# A minibinder against a bacterial cytochrome c domain protein

Target, a bacterial cytochrome c domain-containing protein: MFRLSARYAFLASSALWLQPSMAAADDTQIARGEYLVTIGGCNDCHTPGYFFGKPDTSRFLGGSDVGFEIPGQGVFVGRNITPDKETGIGGWTREEIVTALQTGQRPDGRVLAPIMPWHAFAQLTEEDVTSIAVFLQSLKPVSNHVPGPFKPGEKVSTFLFRILPPGETAATAPN

Starting binder, 74 residues: GDDDDDDNSVRLELPPYDDDDDDDALIVIDATFLPNSPSIKIEARGEELQEHVRRNVPTYLRIARIAHDVLRAQ

Computed backbone of the complex, before any changes:
Amino acid sequence: MFRLSARYAFLASSALWLQPSMAAADDTQIARGEYLVTIGGCNDCHTPGYFFGKPDTSRFLGGSDVGFEIPGQGVFVGRNITPDKETGIGGWTREEIVTALQTGQRPDGRVLAPIMPWHAFAQLTEEDVTSIAVFLQSLKPVSNHVPGPFKPGEKVSTFLFRILPPGETAATAPN
Amino acid sequence: GDDDDDDNSVRLELPPYDDDDDDDALIVIDATFLPNSPSIKIEARGEELQEHVRRNVPTYLRIARIAHDVLRAQ
Repeated sequence: MFRLSARYAFLASSALWLQPSMAAADDTQIARGEYLVTIGGCNDCHTPGYFFGKPDTSRFLGGSDVGFEIPGQGVFVGRNITPDKETGIGGWTREEIVTALQTGQRPDGRVLAPIMPWHAFAQLTEEDVTSIAVFLQSLKPVSNHVPGPFKPGEKVSTFLFRILPPGETAATAPN
Repeated sequence: GDDDDDDNSVRLELPPYDDDDDDDALIVIDATFLPNSPSIKIEARGEELQEHVRRNVPTYLRIARIAHDVLRAQ
């Protein structure tokens, strides 16, 4: 539904073509951000149910229900990246969102685990990464508290993708 | 070789949440990133999940690549 709200301006665009404005640029920027988020696969790790073939579209980008266990580091769960102020990134500025995407540095001082591939997003142009941030800020807020991160050995309350050291299986790994 | 292949390989497993810790995984991904012989094997329990994996192979390739990069960076 959020994608359609960005398109409702279609009805106004024919009335506004006489005055191209920053509003038209904003709609283009949102559409670009949506495209980049789609091909970047953010939904995979930030929407509940994705890995079970049943993504919960009512909680689009509202946080994952599956964490990734990195050996020796703990378990990392894709956060709620909707603009909800309490449980998402609604308290972040656009610049803070861009910084997190390109450097892994969160406003609270924690650095994102590399399972969130900010090294790759660092290659985005400033225009494109800003378009992603603008798109995320345009989403419907989803109230969803995402647990974690979890320390090694801590009881994990989500489903868990284990990233195993070479030569191991989940049957021999603790947790 | 002894472990030479491990530098180019990654394994991911999604075990059942509330089952015995020793239960079979719901999804198993084994990937090898050799330049001339890349491979990926994805196993899933049950027809419904197998169909989901088949429809979403690019997602699982991406996740395997990221996981491999994370392990190599350690």

The site combined a target strand running from F159 to L164, an aromatic loop containing Y50, F51 and F52, and nearby residues including D44, P71 and P117. All structures and effects described here were computed by comparing predicted complexes, and none was measured. Each variant was judged against the baseline, the best design up to that point.

## The helix and its surroundings

The starting binder had no reliable pose on the target, so its residues had no assignable contacts. The first variant, D21Q+I63Y, altered a binder loop and the helix. It was less likely to bind, by the model. Its pose also remained uncertain, leaving no contacts to explain the result.

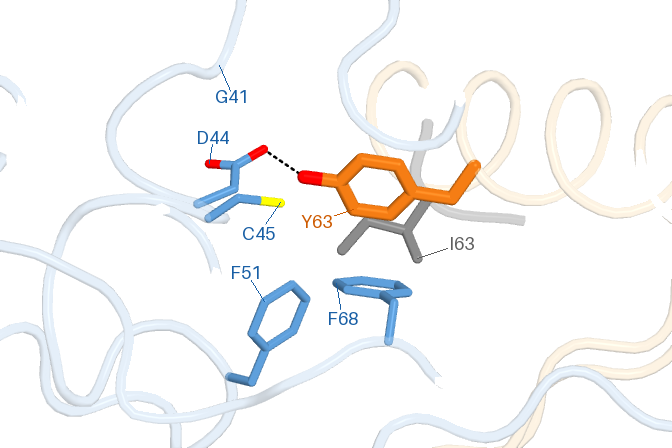
I63Y near target D44, F51 and F68, with the old side chain gray, the new one orange and target residues blue. Dashes in these pictures mark polar contacts in a single prediction; the description keeps to bonds found in a majority of the models.

L14Y+H52Q+Q74M changed the first strand, helix and tail of the same unplaced binder. The combination was predicted to be damaging. Again no dependable pose emerged, and no single mutation could be blamed.

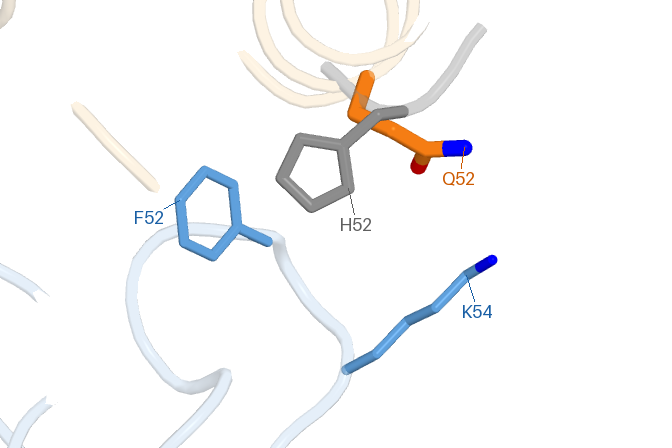
H52Q near target F52 and K54, with the old binder laid onto the new pose.

I66L exchanged a helix isoleucine, still without defined contacts, for its isomer. This was predicted to be advantageous and became the baseline. The binder now had a credible pose, with its L66 against target P117. Leucine generally suits helices better than β-branched isoleucine, which may have helped this marginal design settle.

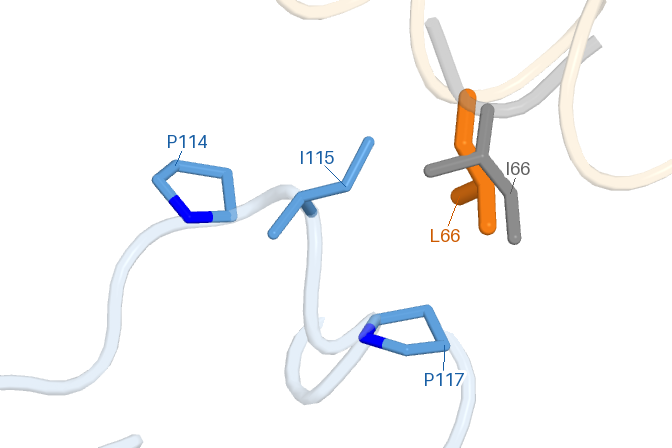
I66L beside target P114, I115 and P117.

## The strand pairing and its flanks

In S9T+E13Q+Y60R, binder S9 had grazed target P166, E13 had made a backbone hydrogen bond with target R162 and packed on L164, and Y60 had rested on target F51. The variant was predicted to destabilize the complex severely. No reliable pose remained. Replacing an aromatic contact with a charged side chain was a plausible cause, though the mutations were not separated.

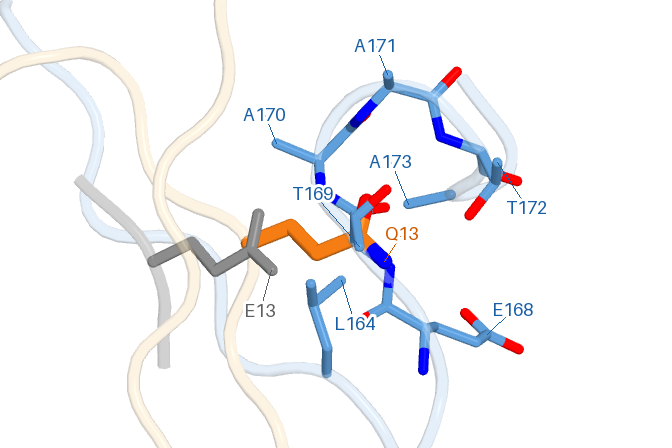
E13Q near target L164, E168 and A170, with the variant laid onto the earlier pose.

L71T replaced a leucine in the binder helix that lay against target P71 and I163. The model rated it less likely to bind, and its placement became uncertain. The shorter, more polar threonine probably could not cover this hydrophobic patch.

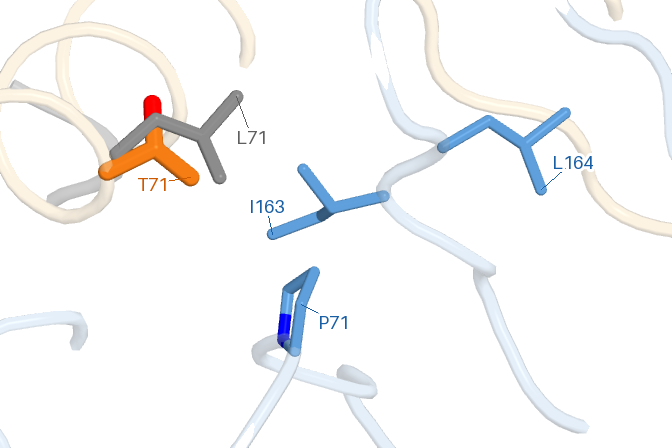
L71T beside target P71, I163 and L164.

D6E lengthened an acidic binder loop residue that touched target P166. It was predicted to be tolerated, with no real gain, and was not retained. The glutamate kept that contact, while binder I63 gained one with target F161. Either acid seemed adequate at this edge.

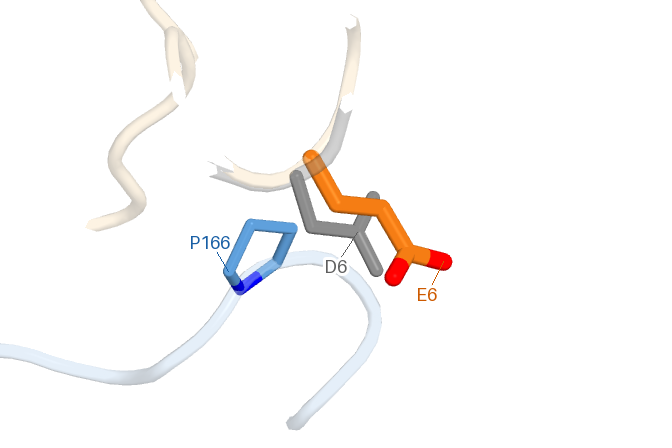
D6E beside target P166.

R11K affected a binder strand residue that packed on target L164 and shared a backbone hydrogen bond with it. Despite conserving the charge, it was predicted to be highly damaging, and the pose was no longer trustworthy. Lysine can make the same backbone bond, so the contacts did not readily explain this. Arginine's broad, flat guanidinium group may have mattered.

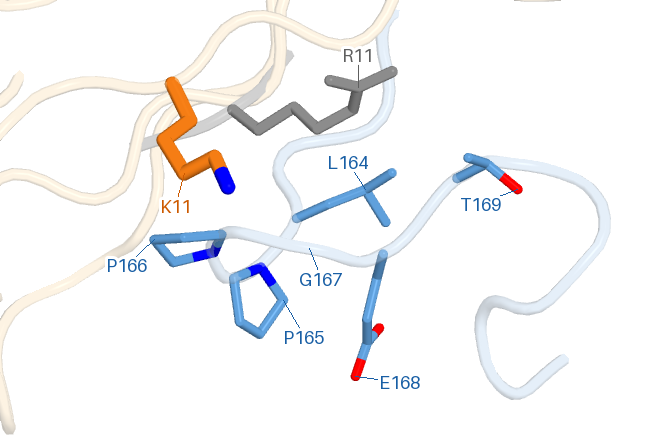
R11K near target L164, P166 and E168, with the variant laid onto the earlier pose.

P15V+H52F changed both strand and helix. Binder P15 had only brushed target F159 and L160, while H52 had packed on target Y50 and G53 and hydrogen-bonded to the Y50 backbone. The pair was predicted to stabilize the complex greatly and was carried forward.

Binder V15 formed a backbone hydrogen bond with target L160 and packed on L160 and R162, and binder L14 reached target V66. Binder F52 kept only the G53 contact, and some interactions elsewhere disappeared, including the hydrogen bond from binder N56 to target Y50. Valine favors strands and has the backbone NH that proline lacks, so longer strand pairing was a likely explanation, although neither mutation was tested alone.

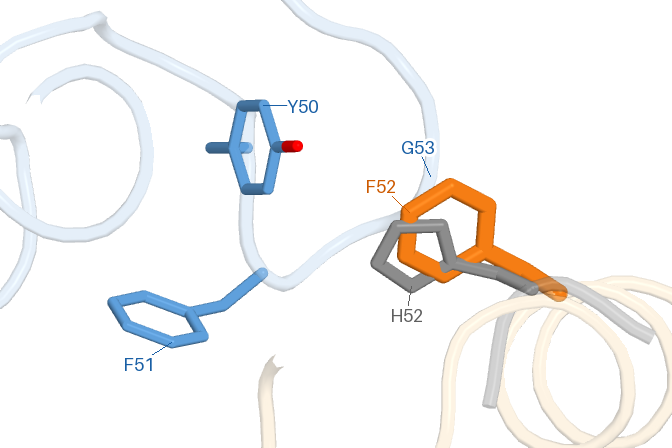
H52F beside target Y50, F51 and G53.

D6E was tried on this baseline too, where binder D6 still lay against target P166. The predicted effect was neutral, and aspartate stayed. The glutamate made only glancing contact, consistent with a peripheral position.

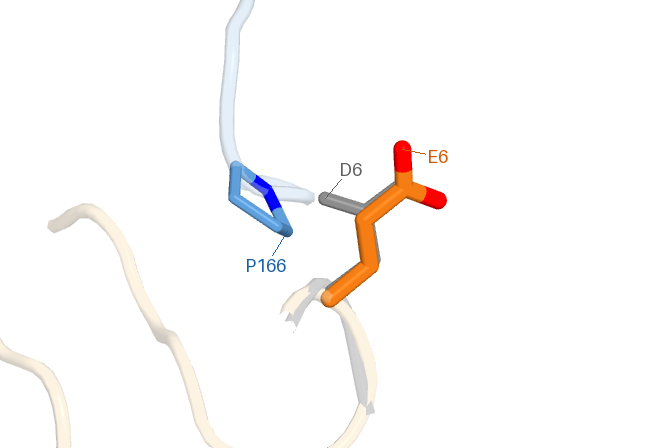
D6E next to target P166.

L12P replaced a binder strand leucine that packed on target F161 and I163. By the model, this variant was far less likely to bind. It had no dependable pose. Proline probably both removed hydrophobic packing and distorted the backbone between residues that paired with the target strand.

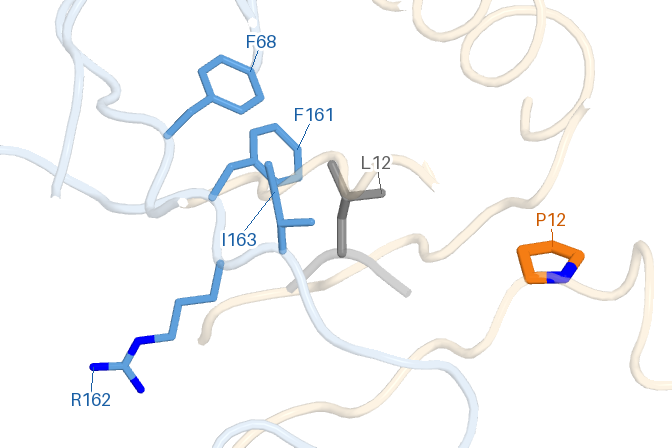
L12P near target F68, F161 and I163, with the variant laid onto the earlier pose.

## The aromatic loop and neighboring surfaces

L49R+F52H altered the binder helix, where L49 had touched target F52 and the binder's own F52 had touched target G53. The pair was predicted to be tolerated without advantage, so the baseline stood. Binder R49 still packed on target F52, and H52 recovered its packing and backbone bond with target Y50. Binder N56 regained its bond to Y50, but binder L14, V15 and Y17 each lost some packing. These changes may have balanced out. The result also hinted that valine at position 15 had mattered more than phenylalanine at 52.

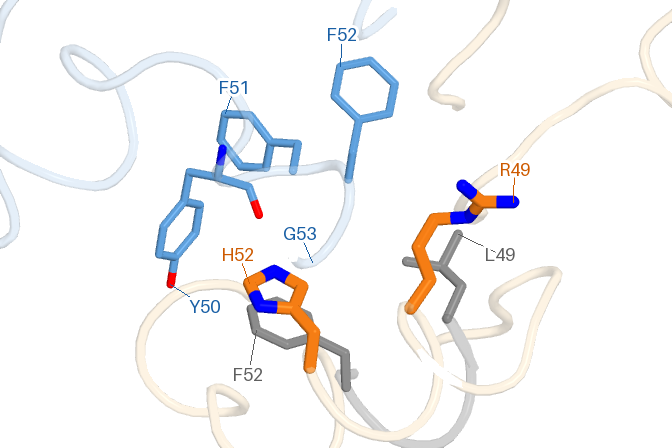
L49R+F52H beside target Y50, F51, F52 and G53.

L14W enlarged a binder strand residue nestled among target F52, V66 and F161. It was predicted to destabilize the complex strongly, and the model could no longer place the binder with confidence. The indole was probably too bulky for a space that leucine already filled.

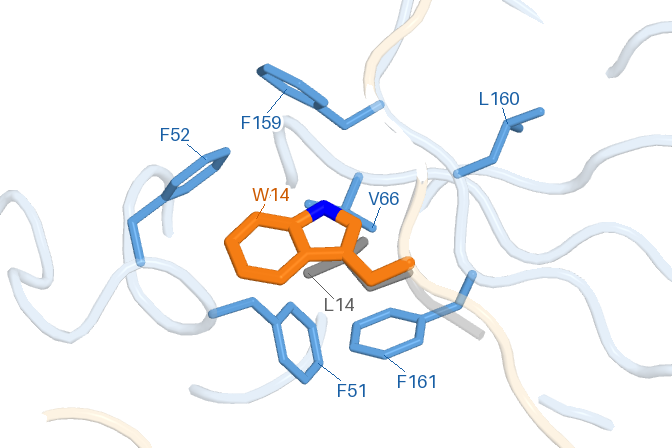
L14W among target F51, F52, V66, F159 and F161.

In S9G+E13L+T59H, binder S9 had packed on target P166, and T59 on target D44, Y50 and F51. Binder E13 had touched target L164 and hydrogen-bonded to the backbones of R162 and A170. The combination was predicted to be advantageous and became the baseline.

Binder G9 made little contact. L13 preserved the backbone bond to target R162 and packed on L164 and A170, a nonpolar surface suited to leucine. H59 hydrogen-bonded to target D44 while packing on D44 and Y50. Elsewhere, binder L14 reached target F51, the backbone of binder D19 bonded to target R162, and binder E48 formed a salt bridge with target K54. Both the leucine and the histidine plausibly contributed, but their shares were unresolved.

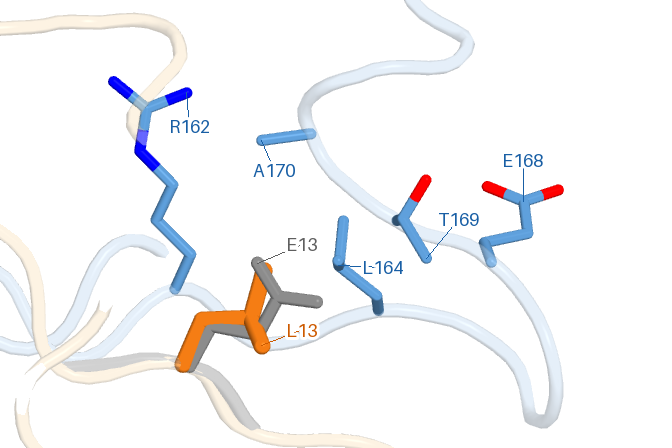
E13L beside target R162, L164 and A170.

## The edges of the interface

V15Y replaced the binder valine that paired with the backbone of target L160 and packed on R162. It was less likely to bind, by the model. Tyrosine kept both interactions, and binder Y60 gained a hydrogen bond to the backbone of target F51. However, binder L14 lost target F51, binder F52 lost target P55, and binder N56 lost its bond to target Y50. The larger ring may have shifted the binder against the aromatic loop.

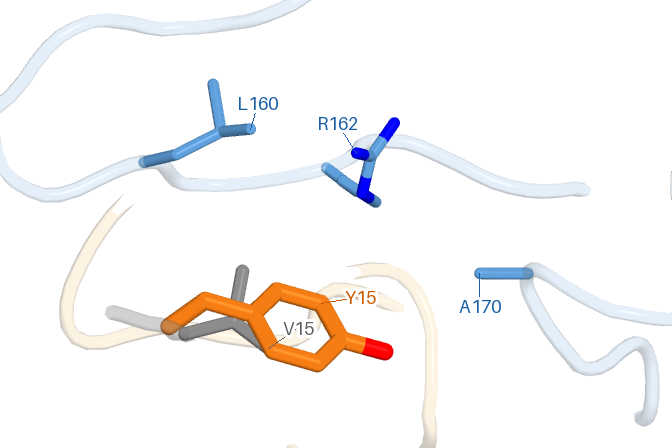
V15Y beside target L160, R162 and A170.

L66I+R72Q changed binder L66, which packed on target P117, and R72, which had no consistent target contact. The pair was predicted to leave the complex about as stable and was not adopted. Binder I66 touched target I115 and P117, while Q72 made no steady contact. Binder R62 gained packing on target G40, but binder Y17 and D19 lost contacts with target S157 and R162, respectively. Leucine's earlier advantage apparently depended on context, perhaps fading once other interactions secured the pose.

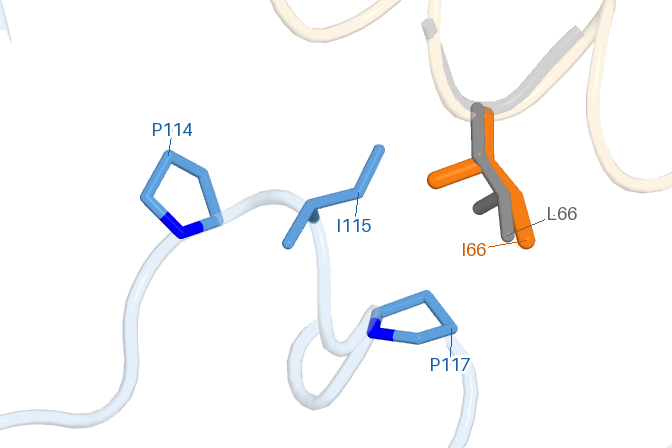
L66I beside target P114, I115 and P117.

## The interface as a whole

The best design carried S9G+E13L+P15V+H52F+T59H+I66L. By the model it was far more likely to bind than the starting binder, and its interface was confidently predicted.

Final binder: GDDDDDDNGVRLLLVPYDDDDDDDALIVIDATFLPNSPSIKIEARGEELQEFVRRNVPHYLRIARLAHDVLRAQ

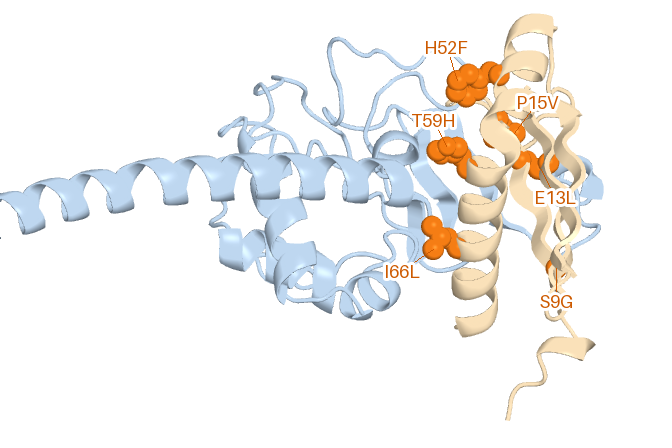
The final complex, with the target pale blue, the binder pale orange and side chains that differ from the start as orange spheres.

The predictions favored a binder strand whose positions 11, 13 and 15 paired with the backbones of target L164, R162 and L160. Arginine suited position 11, where it also engaged target E168, and compact valine suited 15. Leucines at binder positions 12 and 14 covered target F161, with L14 also reaching F51, V66 and F159.

Along the binder helix, the favored design placed Y60 and I63 against target F51, an aliphatic residue at 66 against target P117, and L71 against target P71 and I163. Polar partners completed the interface: binder H59 and R62 for target D44, N56 for target Y50, E48 for target K54, and D20 for target R162. Binder positions 6, 49, 52 and 72 appeared more forgiving.

The predictions argued against proline within the pairing strand, lysine at 11, tryptophan at 14, tyrosine at 15 and a small polar residue at 71.